# Designing a minibinder for a Paracoccus monooxygenase

The target is a Paracoccus monooxygenase, or possibly one domain of it: MQLIVRYTHADPATFRTAFDADAEDRGRNGLTLLQLWREDDGHSWALFQVGNPKAARDYLKGAAAVFAAQAGVTATDAHFVETV

The starting design is a 67-residue minibinder: NSLPEIKITLTIPDMDDEEIIKNALKKLKSYAKKNGVVIYLKIKSEVDGKEKVRTFKVTGEEIEEIN

Co-folded model of the target and the binder:
């Protein structure tokens, strides 16, 4: 199971700094970064391996909102996906 | 004289757990107090094929649902 997220952000440098700083908190919730892409100056995509689906859902509803405030992220679109 | 406002939209696959949402709002309240900001959190999800949207105003002092 993986998680794909699109972030809308005000500033790509601020986003990247906060995103890198959040790695330990994500890791405690079973989210391991597989890939980070920049779509444009206002949008980035992340792909995570999900080691604990419950903890990942709890992170998205809780700590991800705090992360968003710190990172200047105005929208987070998250999707759990399976390999087919 | 107004506090800075932060607007956040979360589009997530599942929003039916009130305890999880309550915990998220508590963490945002602590953040809003520490940083002197007002946060407008919009949570969008799909429940039984229907879009559900909830909006909250979060300050360091209170949490208010504004639907």
């Amino acid at each position: 199971m993986q998680l794909i997220v699109r972030y809308t952000h005000a500033d790509p440098a601020t986003f990247r700094t906060a995103f890198d700083a959040d790695a330990e908190d994500r890791g405690r919730n079973g989210l391991t970064l597989l890939q980070l892409w920049r779509e444009d100056d206002g949008h980035s995509w992340a792909l995570f391996q999900v080691g604990n689906p419950k903890a990942a859902r709890d992170y998205l509803k809780g700590a991800a909102a705090v992360f968003a405030a710190q990172a200047g992220v105005t929208a987070t679109d998250a999707h759990f996906v399976e390999t087919v | 004289n107004s506090l800075p406002e932060i607007k956040i939209t979360l589009t997530i696959p599942d929003m039916d757990d009130e305890e999880i949402i309550k915990n998220a709002l508590k963490k945002l309240k602590s953040y809003a107090k520490k940083n002197g900001v007002v946060i407008y959190l919009k949570i969008k999800s799909e429940v039984d094929g229907k879009e559900k949207v909830r909006t909250f105003k979060v300050t360091g002092e209170e949490i208010e649902e504004i639907n």

The site consists of a target helix, roughly R57 to Q70, and a neighboring strand, T74 to F80. In the starting design, the binder's first strand pairs with that target strand through backbone hydrogen bonds from T9 and T11. Binder I8, L10 and I12 reach the target helix, and binder P13 rests on target F80. The binder's first helix also meets the target helix, using I20, A24, K27, L28 and Y31.

All structures and binding changes here are computed estimates, and none has been tested by experiment. Each mutant is built on and compared with the working design, the best sequence up to that point.

## 1. L41Y

L41Y sends computed binding sharply up. The leucine, on the binder's second strand, has no consistent contact with the target. Tyrosine reaches target A65 and hydrogen-bonds to the backbone of target K61. Binder L10 also gains contact with K61, while binder Y31 loses target Q70. The longer aromatic side chain probably helps by covering helix surface that the small alanine leaves open, with its hydroxyl offering a polar partner. L41Y enters the working design.

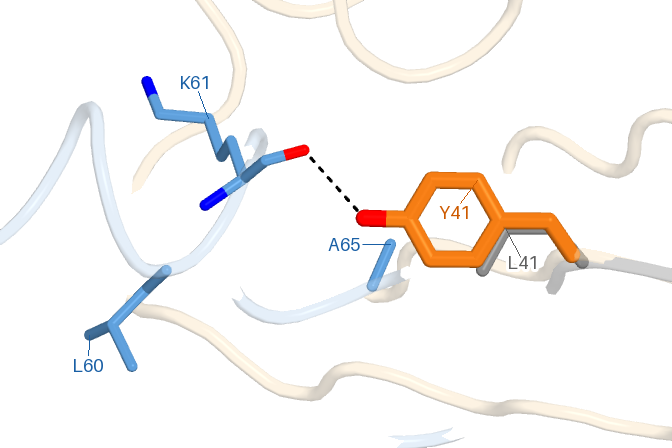
L41Y beside target L60, K61 and A65, with the old side chain in gray, the new one in orange and target residues in blue. These views use one predicted model apiece and draw its polar contacts as dashes; the description keeps to bonds found in a majority of the models.

## 2. I20A

With I20A, computed binding goes far down. The isoleucine in the binder's first helix lies against target D58 and K61, and the alanine mutant has no reliably predicted placement on the target. In this sequence, the larger side chain appears to supply needed packing against the hydrocarbon parts of those charged residues. The swap is dropped.

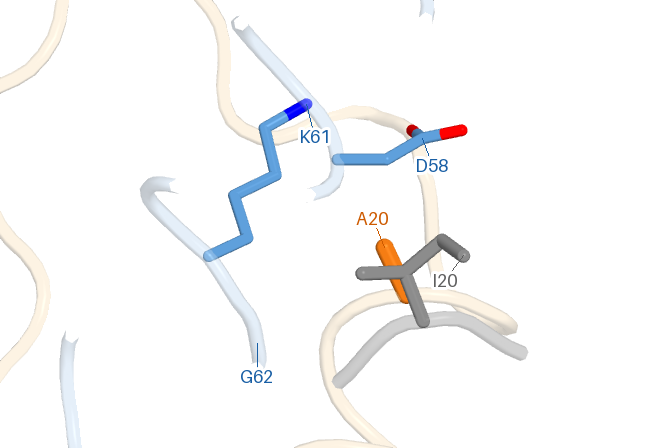
I20A with target D58, K61 and G62.

## 3. T9Q/T11L/Y31I

Computed binding falls steeply for T9Q/T11L/Y31I, and the working design stays as it is. Beforehand, the binder threonines pair with the backbone of target T74, T76 and A78, T11 also hydrogen-bonds to target D77, and binder Y31 covers target A69. The mutant's binding mode is too uncertain to read contacts from. Losing threonines, which favor strands, could disturb the pairing, but no single swap can be blamed.

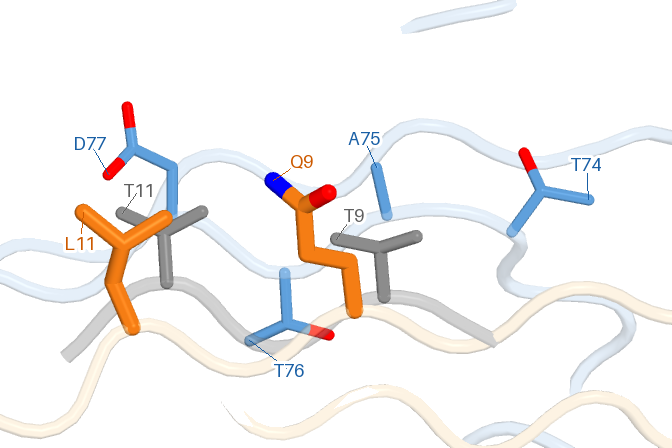
The T9Q and T11L swaps opposite target T74, A75, T76 and D77.

## 4. L10I

L10I brings computed binding down. Leucine on the binder's first strand touches both K61 in the target helix and T76 in the target strand, whereas isoleucine meets target A65 instead. The two side chains are equal in size and similarly hydrophobic, so shape is the likely cause: isoleucine branches closer to the backbone. L10 stays.

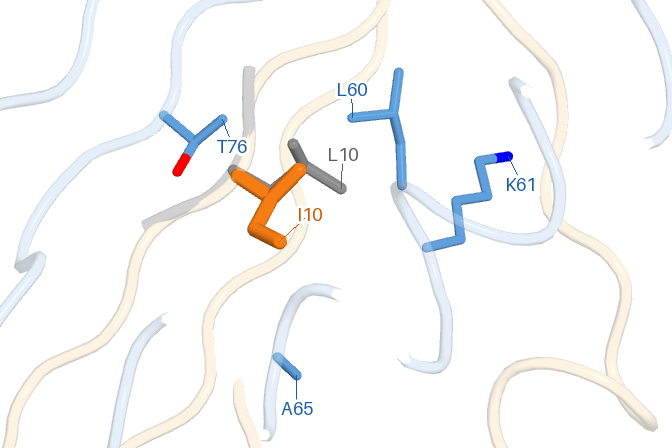
L10I among target L60, K61, A65 and T76.

## 5. M15L

Computed binding goes down with M15L. The methionine sits in the binder loop between the first strand and first helix, where it only grazes target K61. Leucine makes no lasting contact. So small a difference does not readily explain the result, though an effect on loop shape is possible. The working design keeps M15.

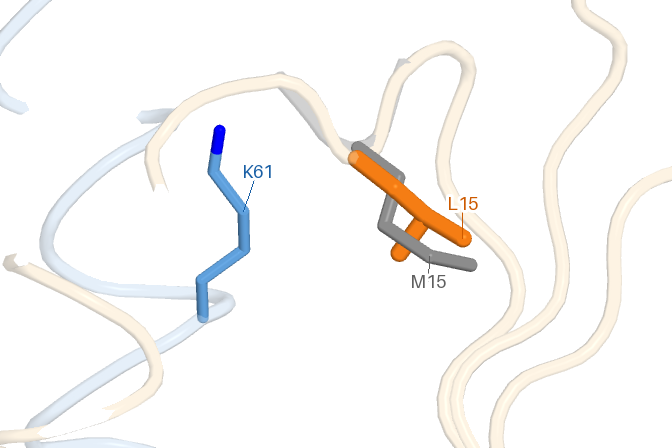
M15L near target K61.

## 6. T9A/L10M/I12N

T9A/L10M/I12N takes computed binding a long way down. In the binder's first strand, T9 pairs with target T74 and T76, L10 contacts target K61 and T76, and I12 rests against target L60. The mutant cannot be placed on the target with confidence. Alanine's weaker strand preference, methionine's flexibility and asparagine's polarity might each contribute, but their effects cannot be separated here. None is kept.

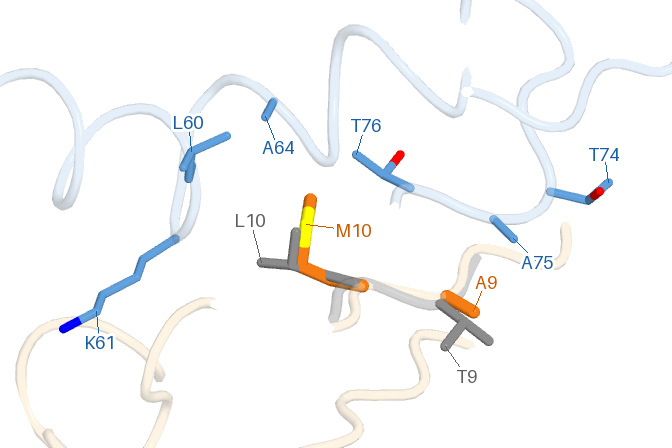
The T9A and L10M swaps with target L60, K61, A64, T74, A75 and T76.

## 7. T11E

After T11E, computed binding is sharply down. Binder T11 pairs with the backbone of target T76 and A78, and it both touches and hydrogen-bonds to target D77. With glutamate, no dependable complex emerges. A negative charge next to D77 would be repelled, which plausibly unsettles the strand pairing. The threonine remains.

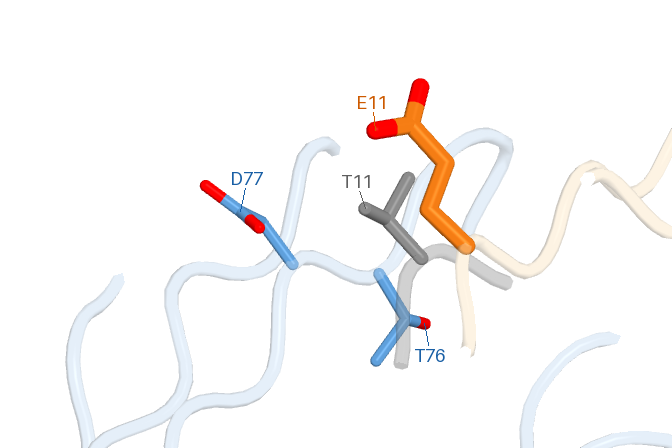
T11E across from target T76 and D77.

## 8. Y31H

Y31H drives computed binding far down and is discarded. Tyrosine and histidine at this binder helix position both lie on target A69, so the contacts alone do not account for the drop. One possibility is that the smaller, more polar histidine ring is a poorer cover for the alanine's methyl group.

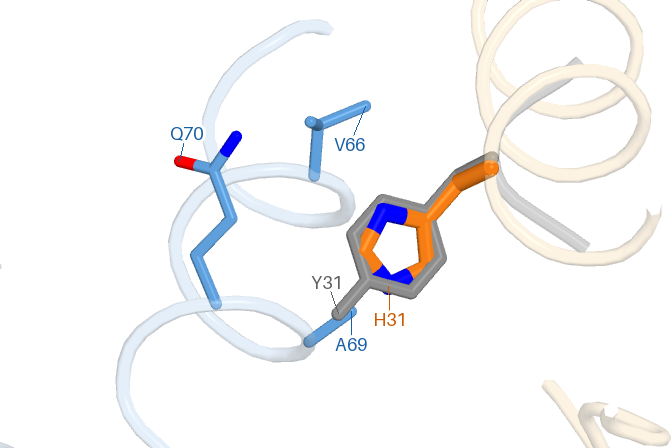
Y31H alongside target V66, A69 and Q70.

## 9. L10A

For L10A, computed binding goes down. Where the binder's leucine spans target K61 and T76, alanine only brushes T76, probably leaving a gap between the target's helix and strand. Together with mutant 4, this suggests that both reach and shape matter at this position. Leucine is retained.

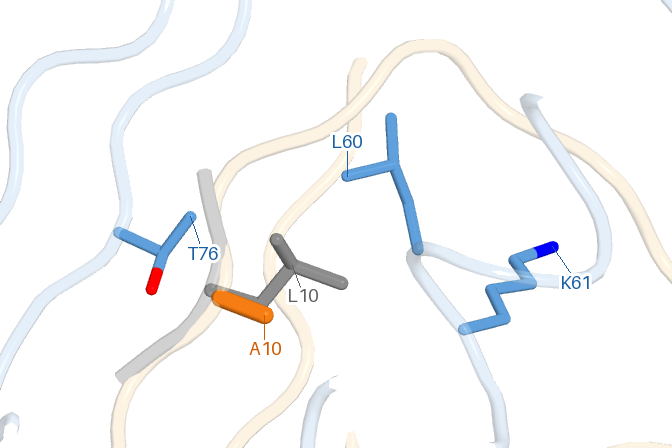
L10A with target L60, K61 and T76.

## 10. T11I

T11I leaves computed binding about level. Isoleucine preserves the backbone bonds to target T76 and A78 and still leans on target D77, although the hydrogen bond to D77 is gone. Binder Y31 regains target Q70. The lost bond therefore looks dispensable, which supports charge repulsion as the trouble with T11E. Threonine and isoleucine are both uncharged and beta-branched, a shape that suits strands. With no clear gain, the working design keeps T11.

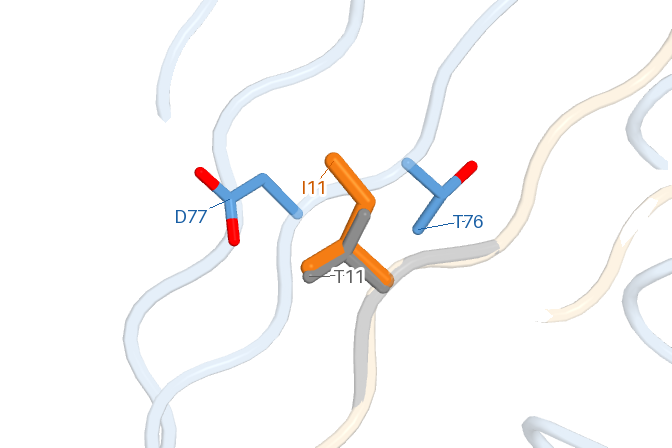
T11I across from target T76 and D77.

## 11. I12Q

Computed binding drops a great deal with I12Q. The binder's isoleucine makes a hydrophobic contact with target L60, while the glutamine mutant has no trustworthy bound arrangement. Burying a polar amide against leucine is likely to be costly, and the same may apply to the asparagine in mutant 6. I12 stays.

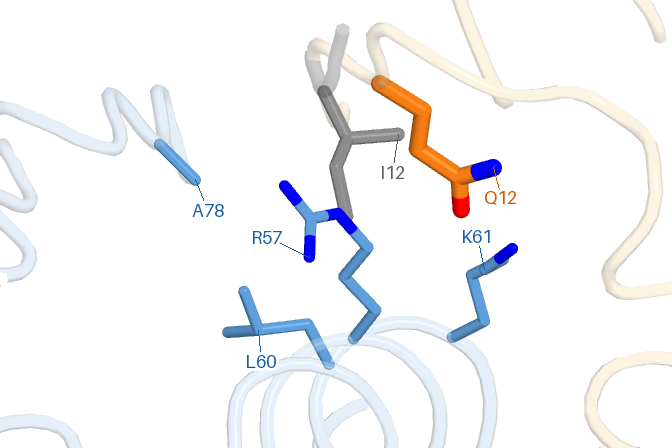
I12Q laid onto the working design's pose, with target R57, L60, K61 and A78.

## 12. A24G

With A24G, computed binding goes up. Alanine in the binder's first helix sits against target G62, whereas glycine only skims K61 and G62. Elsewhere, binder I21 gains contact with target K61 and binder Y31 with target Q70, while binder Y41 loses its hydrogen bond to the K61 backbone. Glycine usually costs helix stability, but removing the methyl group may let the two helices settle together more favorably. The working design now carries A24G/L41Y.

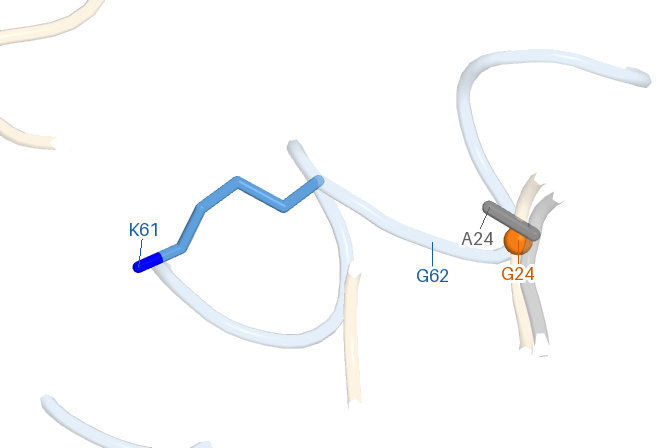
A24G facing target K61 and G62.

## 13. I20G

I20G pushes computed binding steeply down and is not adopted. Isoleucine's packing against target D58 and K61 shrinks to a glancing contact with K61. Binder D14 and D16 also lose their salt bridges to that lysine, although binder Y31 picks up target V66. Removing the side chain and placing another glycine in the helix may loosen both the helix and the loop before it.

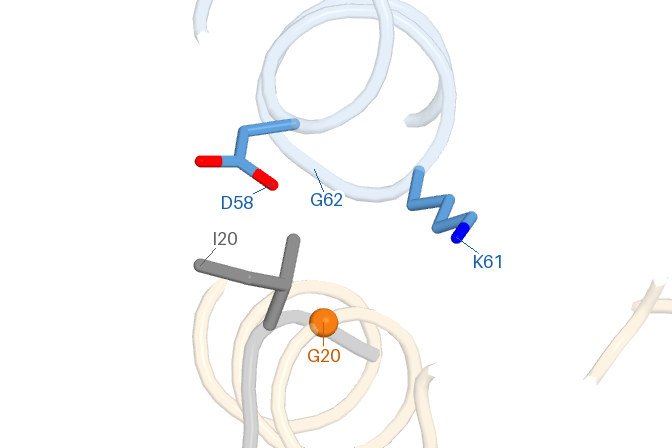
I20G with target D58, K61 and G62.

## 14. K7E

K7E moves computed binding down. On the binder's first strand, lysine and glutamate alike make only marginal contact with target V73 and T74. The differences appear around target K61, which loses its salt bridge to binder D16 and its contact with binder I21 but recovers the hydrogen bond from binder Y41. Local contacts offer no explanation, so the charge reversal may act indirectly. The swap is left out.

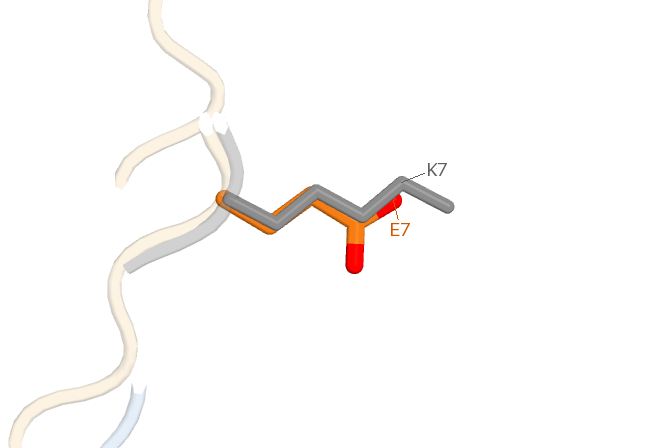
K7E, with no target residue near enough to be drawn.

## 15. L10I

When L10I is made in the design carrying G24, computed binding goes far down. Isoleucine keeps target T76 but trades target K61 for A64 and A65. Binder I21 also loses K61, while binder D14 gains a salt bridge to target R57. As in mutant 4, position 10 gives up K61 for another part of the helix, and the new contacts apparently do not compensate. L10 is kept.

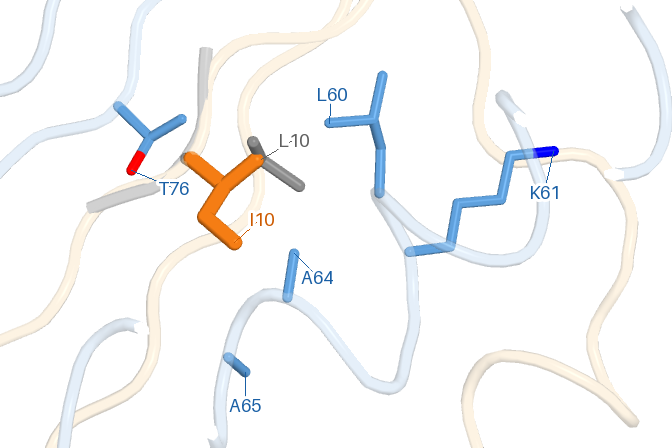
L10I among target L60, K61, A64, A65 and T76.

## 16. K7R/D17S/I20A

Computed binding goes up for K7R/D17S/I20A, and all three swaps join the working design. Binder R7, like the lysine, hardly reaches target V73 and T74. In the binder loop, D17 holds a negative charge near target D58, whereas the neutral serine lightly touches D58 and K61. Binder A20 keeps contact with D58 but gives up K61. Binder D14 and D16 gain backbone hydrogen bonds to target K61 as the D16 salt bridge is lost, and binder K27 meets target A63.

Relief of the repulsion may let the loop close around K61, although no mutant isolates D17S or K7R. I20A alone sharply lowers computed binding in mutant 2, so its effect seems to depend on its surroundings, which now also include G24.

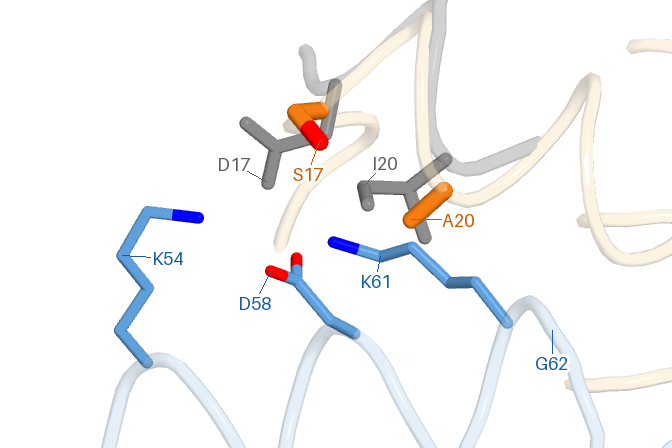
The D17S and I20A swaps with target K54, D58, K61 and G62.

## The final design

The best design overall is K7R/D17S/I20A/A24G/L41Y: NSLPEIRITLTIPDMDSEEAIKNGLKKLKSYAKKNGVVIYYKIKSEVDGKEKVRTFKVTGEEIEEIN

Its computed binding is far above that of the starting design, and its interface is predicted with confidence. In this model, binder Y41 again hydrogen-bonds to the backbone of target K61, and binder D14 forms salt bridges with target R57 and K61.

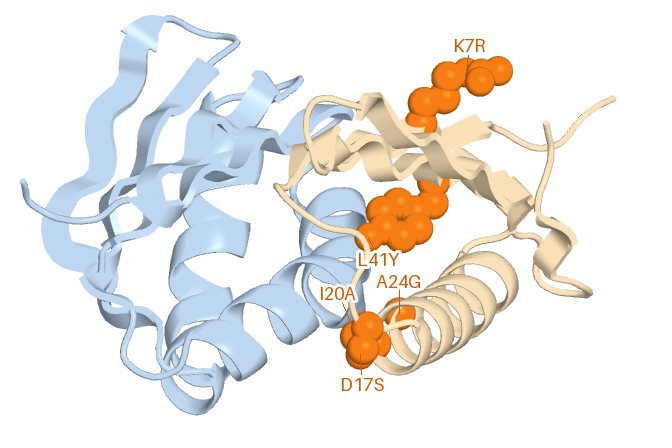
The whole final complex, with the target in pale blue, the binder in pale orange and side chains that differ from the start as orange spheres.

## What this target wants from a binder

The predictions favor a binder strand that pairs with target T74, T76 and A78 through positions 9 and 11, with nonpolar I8, L10, I12 and P13 packing alongside. Position 10 prefers leucine to isoleucine or alanine, and position 12 does better with a hydrophobic side chain against target L60 than with an amide. Position 11 accepts threonine or isoleucine.

Along the target helix, the predictions favor tyrosines at binder positions 41 and 31, over target A65 and A69 respectively, and glycine at 24, opposite target G62. Target K61 is a hub for packing, hydrogen bonds and a salt bridge from the binder's loop.

Swaps to avoid include glutamate at binder position 11, beside target D77, as well as glutamate at 7, leucine at 15 and histidine at 31. A neutral residue at 17, near target D58, may be preferable to an acid. Shrinking binder I20 on its own is strongly disfavored, and alanine there accompanies higher computed binding only in combination with R7, S17 and G24.